Substitutions in a minibinder against a Paenibacillus DUF1048 protein

The target was a DUF1048 domain-containing protein from Paenibacillus, possibly represented by a single domain. Its binding site was largely helical, mixing aromatic and aliphatic side chains with charged ones and including short stretches of loop. All structures and binding effects described here were predicted by computation rather than measured.

Target sequence: MTLRDIFEGKKKWRAHVARVKALPREYQTVYAEIQKYLFKAGPAEVTEGNDLLAGILDLFEEGAGMGKGVLEVTGRDVAAFCDDLIKESSL

Starting minibinder, 87 residues: MRIAERYRARYIVLRRAGDDAGIRRAVKNAILEIAEDAGLSDERLGELGRVYMNLVGEAIRRGPEALDNMADLFFAEVDEIQREADQ

Computed backbone of the complex, before any changes:
């Protein structure tokens, strides 16, 4: 592990964040809540590897491109959406 | 005791035990504690969490030298964040 590994990780994450910031504002707000919830509530293994957040971003980009509101994508209960994702990734 | 010092002590025990899941939890908990202590924005918390949780997993797969190197870099950053907040 080197400083280069940290720098590359930050660069990759910032690229991911740039895609989030290109979403409509309502999607960005819900994404921020999802990210915090998954990090705090999910097992440490769920936050590893970045696959869950990447999948959510893909889903949000698709929904935004179709003109859907963010709650049409997640459902009204965003915490339940997150809990389902944690449960599925643990299987 | 400073946040980085406490979590480094935990890391040493977990590392000797080969407790990879415990190491992941320790790094996650250190991130949450320093974020609260330093009042980090959601954006800084997200960056810190995603970078180091990914690196922890990679370091565990590479072996003990990679893991110790990751820990040194991580705890240095935690301590720097705490010092910055103390100014």
């Amino acid at each position: 592990m080197t400083l280069r590994d940290i720098f590359e990780g930050k660069k990759k994450w910032r690229a991911h964040v740039a895609r989030v910031k290109a979403l409509p504002r309502e999607y960005q707000t819900v994404y921020a809540e999802i990210q915090k919830y998954l990090f705090k509530a999910g097992p440490a293994e769920v936050t590893e590897g970045n696959d869950l957040l990447a999948g959510i971003l893909d889903l949000f980009e698709e929904g935004a491109g179709m003109g859907k509101g963010v709650l049409e994508v997640t459902g009204r209960d965003v915490a339940a959406f997150c809990d389902d994702l944690i449960k599925e990734s643990s299987l | 005791m400073r946040i980085a010092e406490r979590y480094r002590a935990r890391y040493i025990v977990l590392r000797r035990a080969g407790d990879d899941a415990g190491i992941r939890r320790a790094v996650k908990n250190a991130i949450l504690e320093i974020a609260e202590d330093a009042g980090l924005s959601d954006e800084r918390l997200g960056e810190l969490g995603r970078v180091y949780m990914n690196l922890v997993g990679e370091a565990i797969r590479r072996g003990p030298e990679a893991l110790d190197n990751m820990a040194d870099l991580f705890f240095a950053e935690v301590d720097e964040i705490q010092r910055e907040a103390d100014q």

Each variant was made from the best design so far and compared with it. Substitutions were carried forward only where stated. Residues belong to the binder unless identified as the target's.

1. K28F/D42A decreased predicted affinity. Lys28, in helix 2, had hydrogen-bonded to the backbone of target Phe39 and Gly42, whereas phenylalanine only rested against Phe39. In helix 3, alanine gave up the salt bridge from Asp42 to target Lys36. Either loss could have contributed.

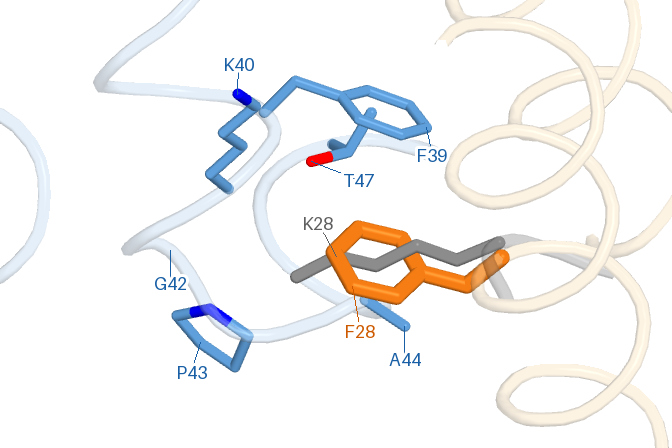
K28F near target Phe39, Gly42 and Ala44, with the old side chain gray, the new one orange and target residues blue. Each close-up shows one of several predicted models, with close polar atoms joined by dashes; the text goes by what most predictions agree on, which may be fewer bonds.

2. I31F/G49R was strongly disfavored by the calculation. Ile31 in helix 2 had lain against target Phe39, which Gly49 in helix 3 only grazed. The variant could not be placed reliably on the target, perhaps because the larger side chains crowded that ring.

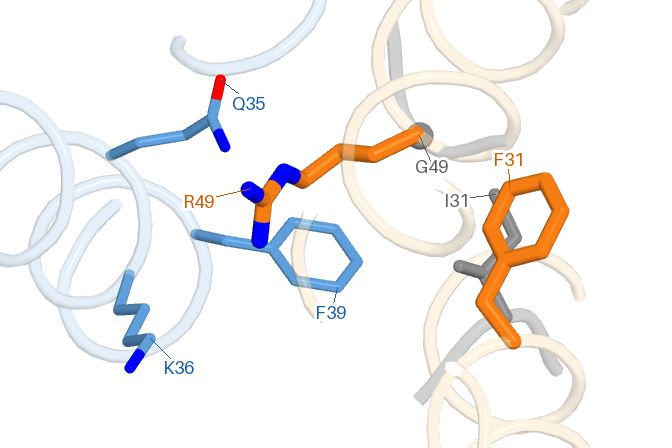
I31F/G49R beside target Gln35, Lys36 and Phe39.

3. A59F gave a better predicted binder and was carried forward. Ala59, in helix 3, had touched target Met1; phenylalanine instead lay against target Thr2 and Asp5, while several neighbors lost contact with Met1. The larger side chain may have fitted the start of the target's first helix better.

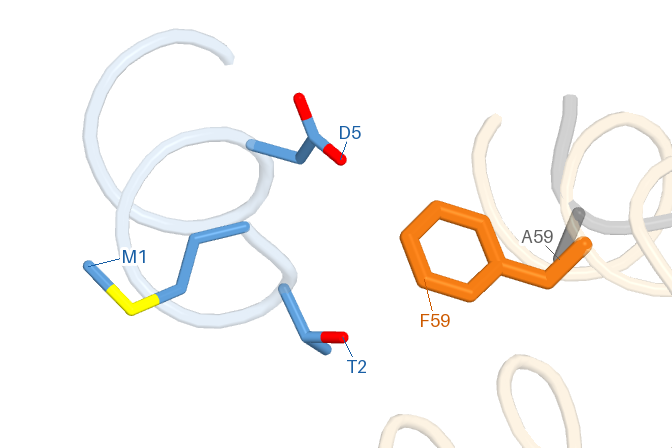
A59F with target Met1, Thr2 and Asp5.

4. L32M/M70E sharply decreased predicted affinity. Leu32 in helix 2 had contacted target Phe39 and Lys40, and Met70 in helix 4 had contacted target Thr2. No dependable binding arrangement emerged. Placing a charge at a nonpolar packing position was a plausible cause, but the substitutions were not tested separately.

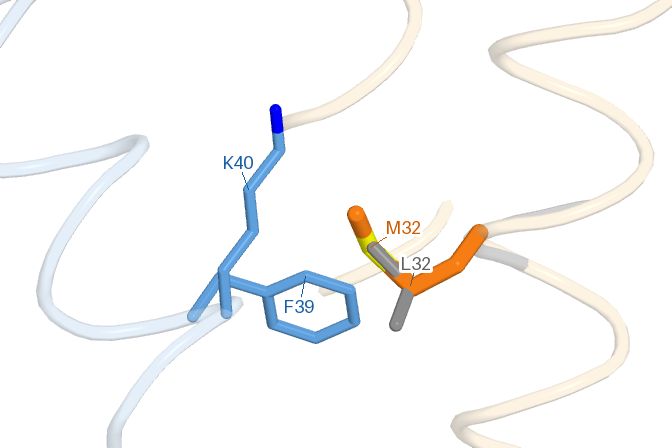
L32M near target Phe39 and Lys40, with the variant overlaid on the earlier design's pose.

5. L45F/E77F was far inferior by the score. Leu45 in helix 3 had rested on target Phe39, and Glu77 in helix 4 had paired with target Lys10. Phenylalanine cannot form that salt bridge, but the variant's placement was too uncertain to show what either new ring did.

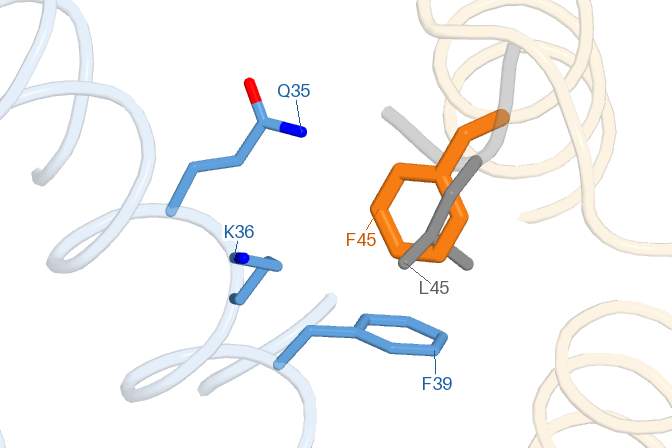
L45F near target Gln35, Lys36 and Phe39, with the variant overlaid on the earlier design's pose.

6. A21K/I31W produced a much poorer predicted binder. In helix 2, Ala21 had scarcely reached target Glu45, while Ile31 met target Phe39. The complex could not be modelled with confidence. As in variant 2, an aromatic residue had replaced Ile31, suggesting limited room there, although both variants carried another substitution.

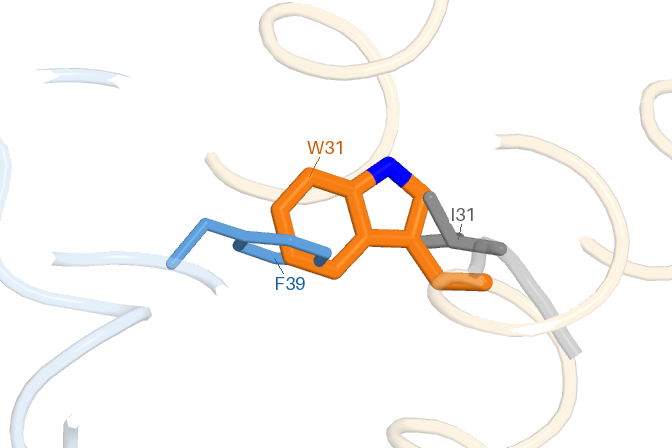
I31W beside target Phe39, with the variant overlaid on the earlier design's pose.

7. G46Y left predicted affinity essentially unchanged. Gly46, in helix 3, had made little contact, whereas tyrosine reached target Gln35 and Phe39. Asp42, however, lost its interactions with target Gln35 and Lys36, so gains and losses may have cancelled.

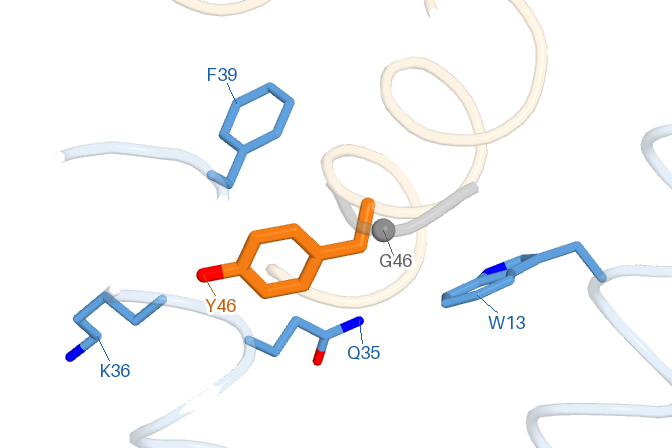
G46Y among target Trp13, Gln35, Lys36 and Phe39.

8. The calculation disfavored E47K/N54P, both in helix 3. Lys47 kept the packing of Glu47 against target Lys10 and Trp13 but lost the salt bridge to target Arg14, bringing positive charge to an already basic patch. Proline removed the hydrogen bond from Asn54 to target Asn50 and may also have strained the helix.

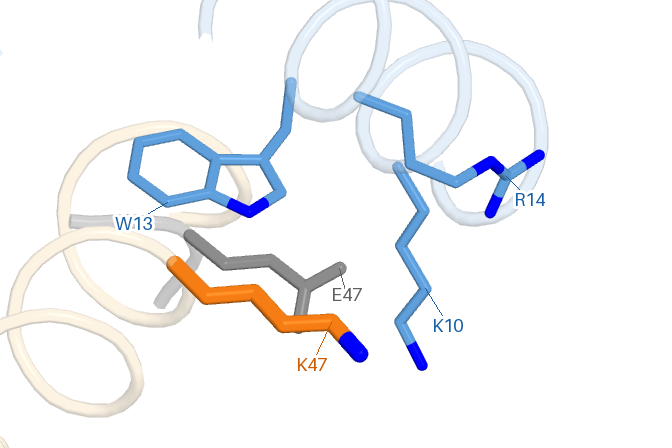
E47K facing target Lys10, Trp13 and Arg14.

9. L73M was neither favored nor disfavored by the calculation. Leu73, in helix 4, had contacted target Thr2, Leu3 and Ile6. Methionine retained the nonpolar partners, Leu3 and Ile6, which was apparently sufficient.

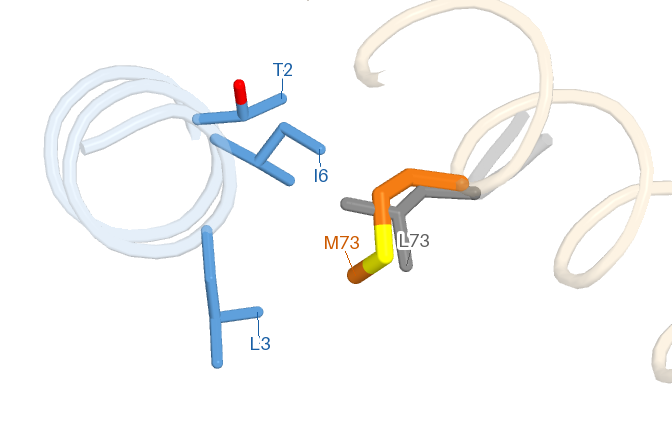
L73M against target Thr2, Leu3 and Ile6.

10. Predicted affinity increased with L45F/R50M, and both helix 3 substitutions were kept. Phe45 added target Lys36 to its contact with Phe39. Arg50 had lain against target Trp13, Asn50 and Leu53 and hydrogen-bonded to the Thr47 backbone; methionine packed among target Trp13, Phe39, Thr47 and Leu53. An uncharged side chain probably suited this largely nonpolar pocket, though the credit could not be divided. That Phe45 was accommodated here cast suspicion on E77F in variant 5.

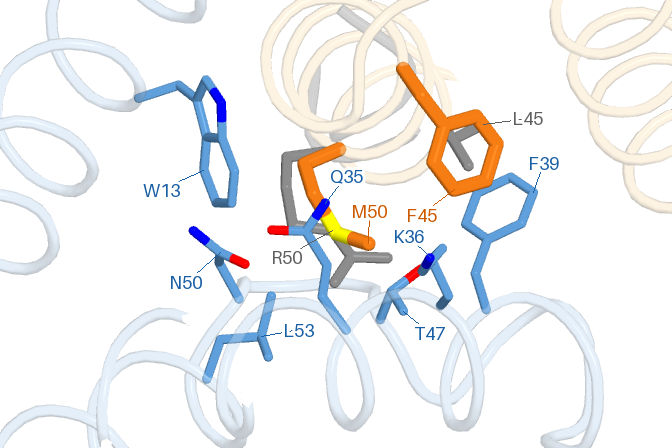
L45F/R50M with target Trp13, Lys36, Phe39, Thr47 and Leu53.

11. M53Q was inferior by the score. Met53, in helix 3, had covered target Phe39 and Ala44, but glutamine reached only Phe39, and Asn54 lost its hydrogen bond to the backbone of target Gly49. A polar amide was probably a poor match for this nonpolar surface.

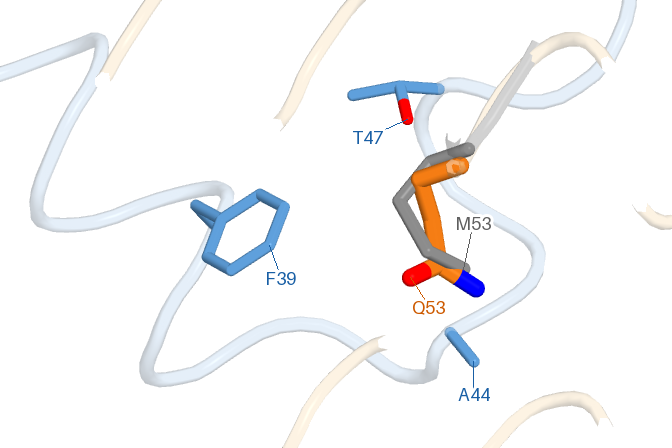
M53Q near target Phe39, Ala44 and Thr47.

12. N54T/A66E was about as good a predicted binder as the best design so far. Threonine lost the hydrogen bonds that Asn54 had made to target Gly49 and Asn50, while position 66 remained at the fringe of target Thr2. Those hydrogen bonds thus appeared dispensable.

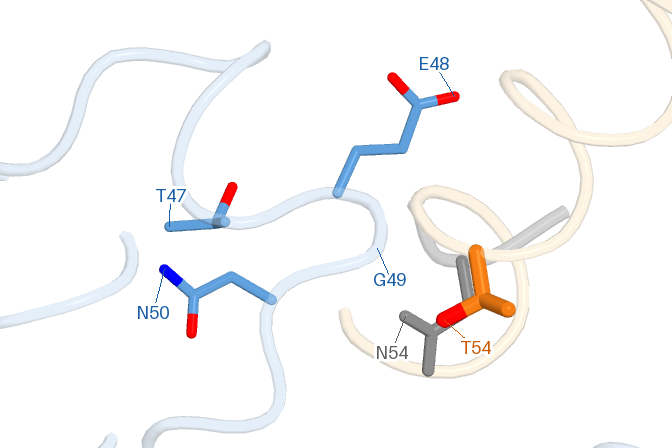
N54T near target Glu48, Gly49 and Asn50.

13. With R24W/A66L, predicted affinity decreased. Arg24, in helix 2, had lain along target Glu45 and formed a salt bridge with Glu48. Tryptophan touched target Ala44 and Glu48 but offered no complementary charge, and both Lys28 and Met53 lost contact with Ala44. Leu66 in helix 4 remained peripheral, making position 24 the likelier cause.

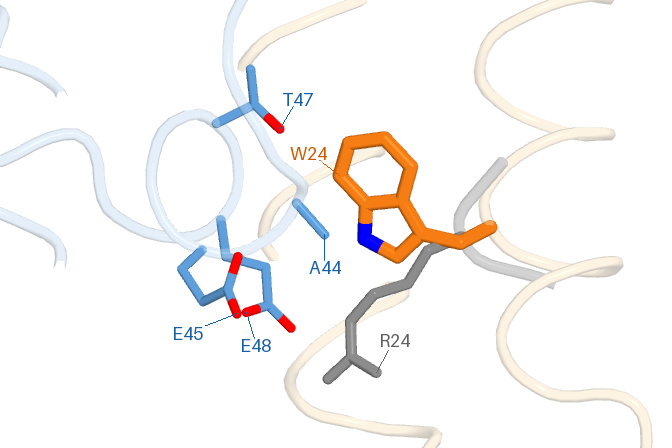
R24W beside target Ala44, Glu45 and Glu48.

14. M50W/V56F, both in helix 3, was strongly favored by the calculation and became the best design so far. Trp50 preserved the contacts of methionine with target Trp13, Phe39, Thr47 and Leu53, extended to Leu38 and Gln35, and hydrogen-bonded to Gln35. The indole probably filled the pocket more completely while supplying a polar donor. Neither Val56 nor Phe56 made consistent contact with the target, although an effect through the binder's own fold could not be excluded.

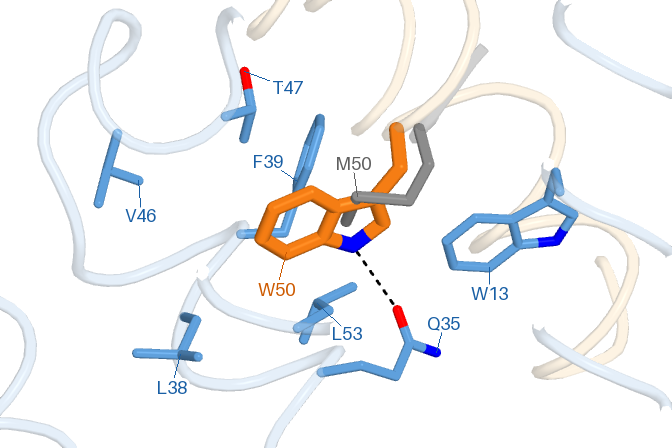
M50W among target Trp13, Gln35, Leu38, Phe39, Thr47 and Leu53.

15. W50Y/M53Q yielded a poorer predicted binder. Tyr50 hydrogen-bonded to the backbone of target Gln35 and Phe39 but lacked the contact of tryptophan with Leu38. Gln53 lost the packing of methionine against target Ala44 and Thr47. Because M53Q had already been disfavored alone, the decline could not be assigned to tyrosine.

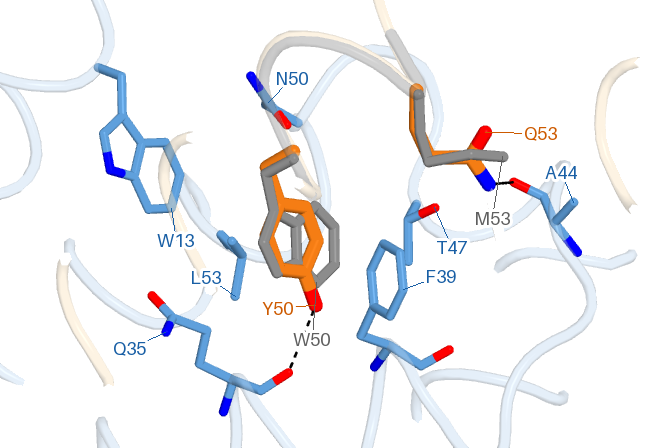
W50Y/M53Q with target Trp13, Gln35, Phe39, Ala44 and Thr47.

16. F59M made no appreciable difference to predicted affinity. Methionine only brushed target Thr2 and Asp5, where phenylalanine had packed. An aromatic ring was therefore apparently unnecessary, and those contacts alone did not explain the earlier gain over alanine.

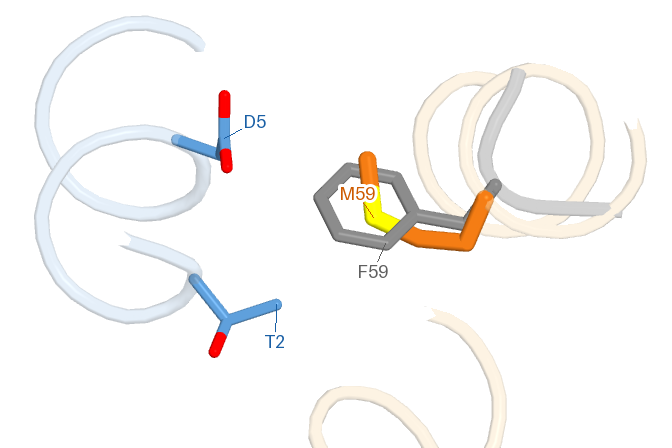
F59M near target Thr2 and Asp5.

17. K28E/D42W was disfavored by the calculation. Glu28 lost the hydrogen bonds from lysine to the backbone of target Phe39, Lys40 and Gly42. Trp42 exchanged the salt bridge with target Lys36 for broad packing that included target Trp13, Val17, Val20 and Tyr31. Any benefit from this new surface did not offset the losses.

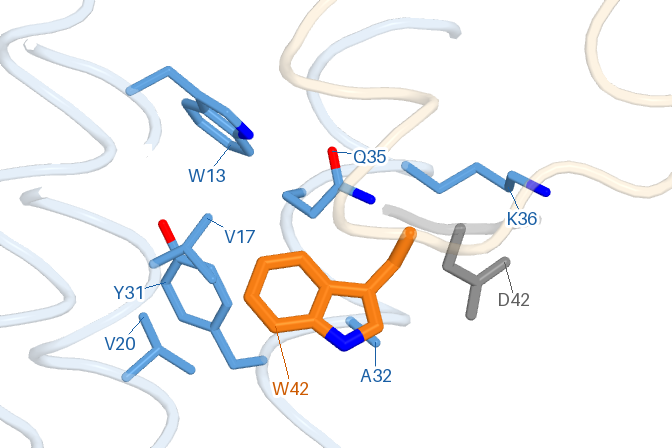
D42W among target Trp13, Val17, Val20, Tyr31 and Lys36.

18. F59Y/R62H, both in helix 3, was equivalent by the score. Tyrosine retained the packing of phenylalanine and added a hydrogen bond to target Asp5, while histidine lost the salt bridge from Arg62 to that same residue. One polar interaction may have compensated for the other.

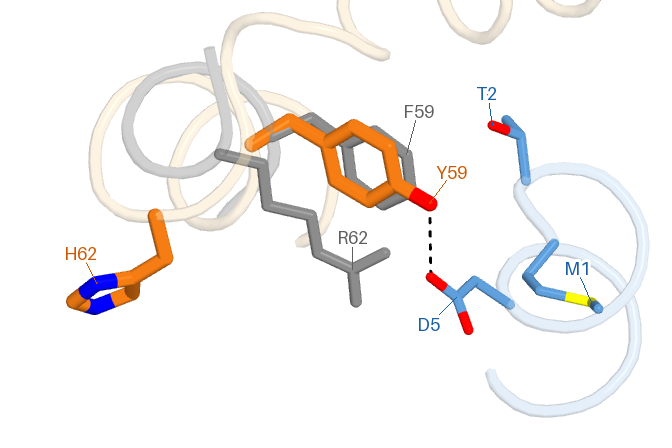
F59Y/R62H with target Met1, Thr2 and Asp5.

19. K28L greatly decreased predicted affinity. Leucine still touched target Phe39 and Ala44 but could not hydrogen-bond to the backbone of Phe39, Lys40 and Gly42. Nearby, Ile31 and Leu32 also lost contact with Phe39. This single substitution, consistent with variants 1 and 17, suggested that the lysine amino group anchored helix 2 to carbonyls exposed at the end of a target helix.

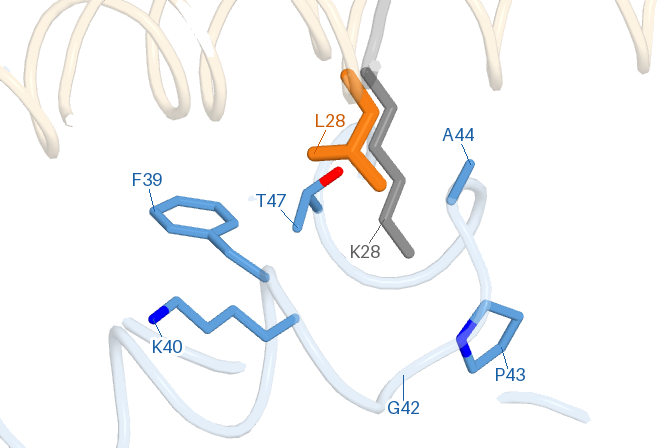
K28L near target Phe39, Lys40, Gly42 and Ala44.

The best design overall was variant 14, which carried L45F, R50W, V56F and A59F. It was a far better predicted binder than the starting design, and its interface was modelled with confidence.

Final sequence: MRIAERYRARYIVLRRAGDDAGIRRAVKNAILEIAEDAGLSDERFGELGWVYMNLFGEFIRRGPEALDNMADLFFAEVDEIQREADQ

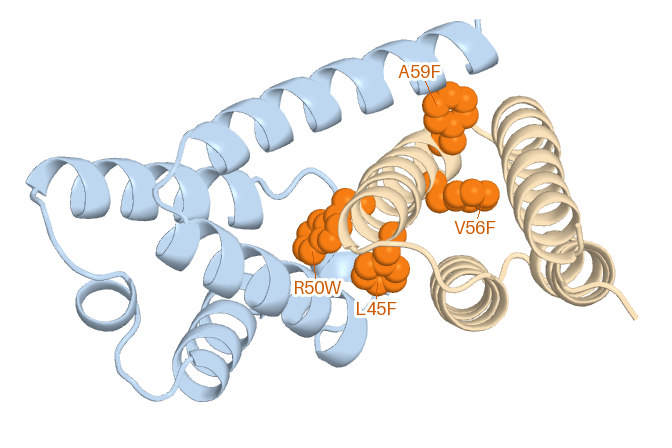
The whole final complex, with the target pale blue, the binder pale orange and side chains that differ from the start shown as orange spheres.

For this target, the predictions favored a nonpolar center surrounded by complementary polar groups. Position 50 was best served by tryptophan, in the pocket lined by target Trp13, Gln35, Leu38, Phe39 and Leu53. Ile31, Leu32, Phe45 and Met53 surrounded target Phe39, and lysine at position 28 engaged the adjacent backbone. Along the target's first helix, position 59 accepted phenylalanine, methionine or tyrosine, and position 73 accepted leucine or methionine. The favored designs also retained the salt bridges from Arg24, Glu47 and Glu77 to target Glu48, Arg14 and Lys10, respectively.

The clearest changes to avoid, according to the predictions, were replacing Lys28 and putting glutamine at position 53. Evidence from paired substitutions also argued, less firmly, against aromatic residues at position 31, a negative charge at 70, proline at 54, and loss or reversal of the charges at 24, 47 and 77.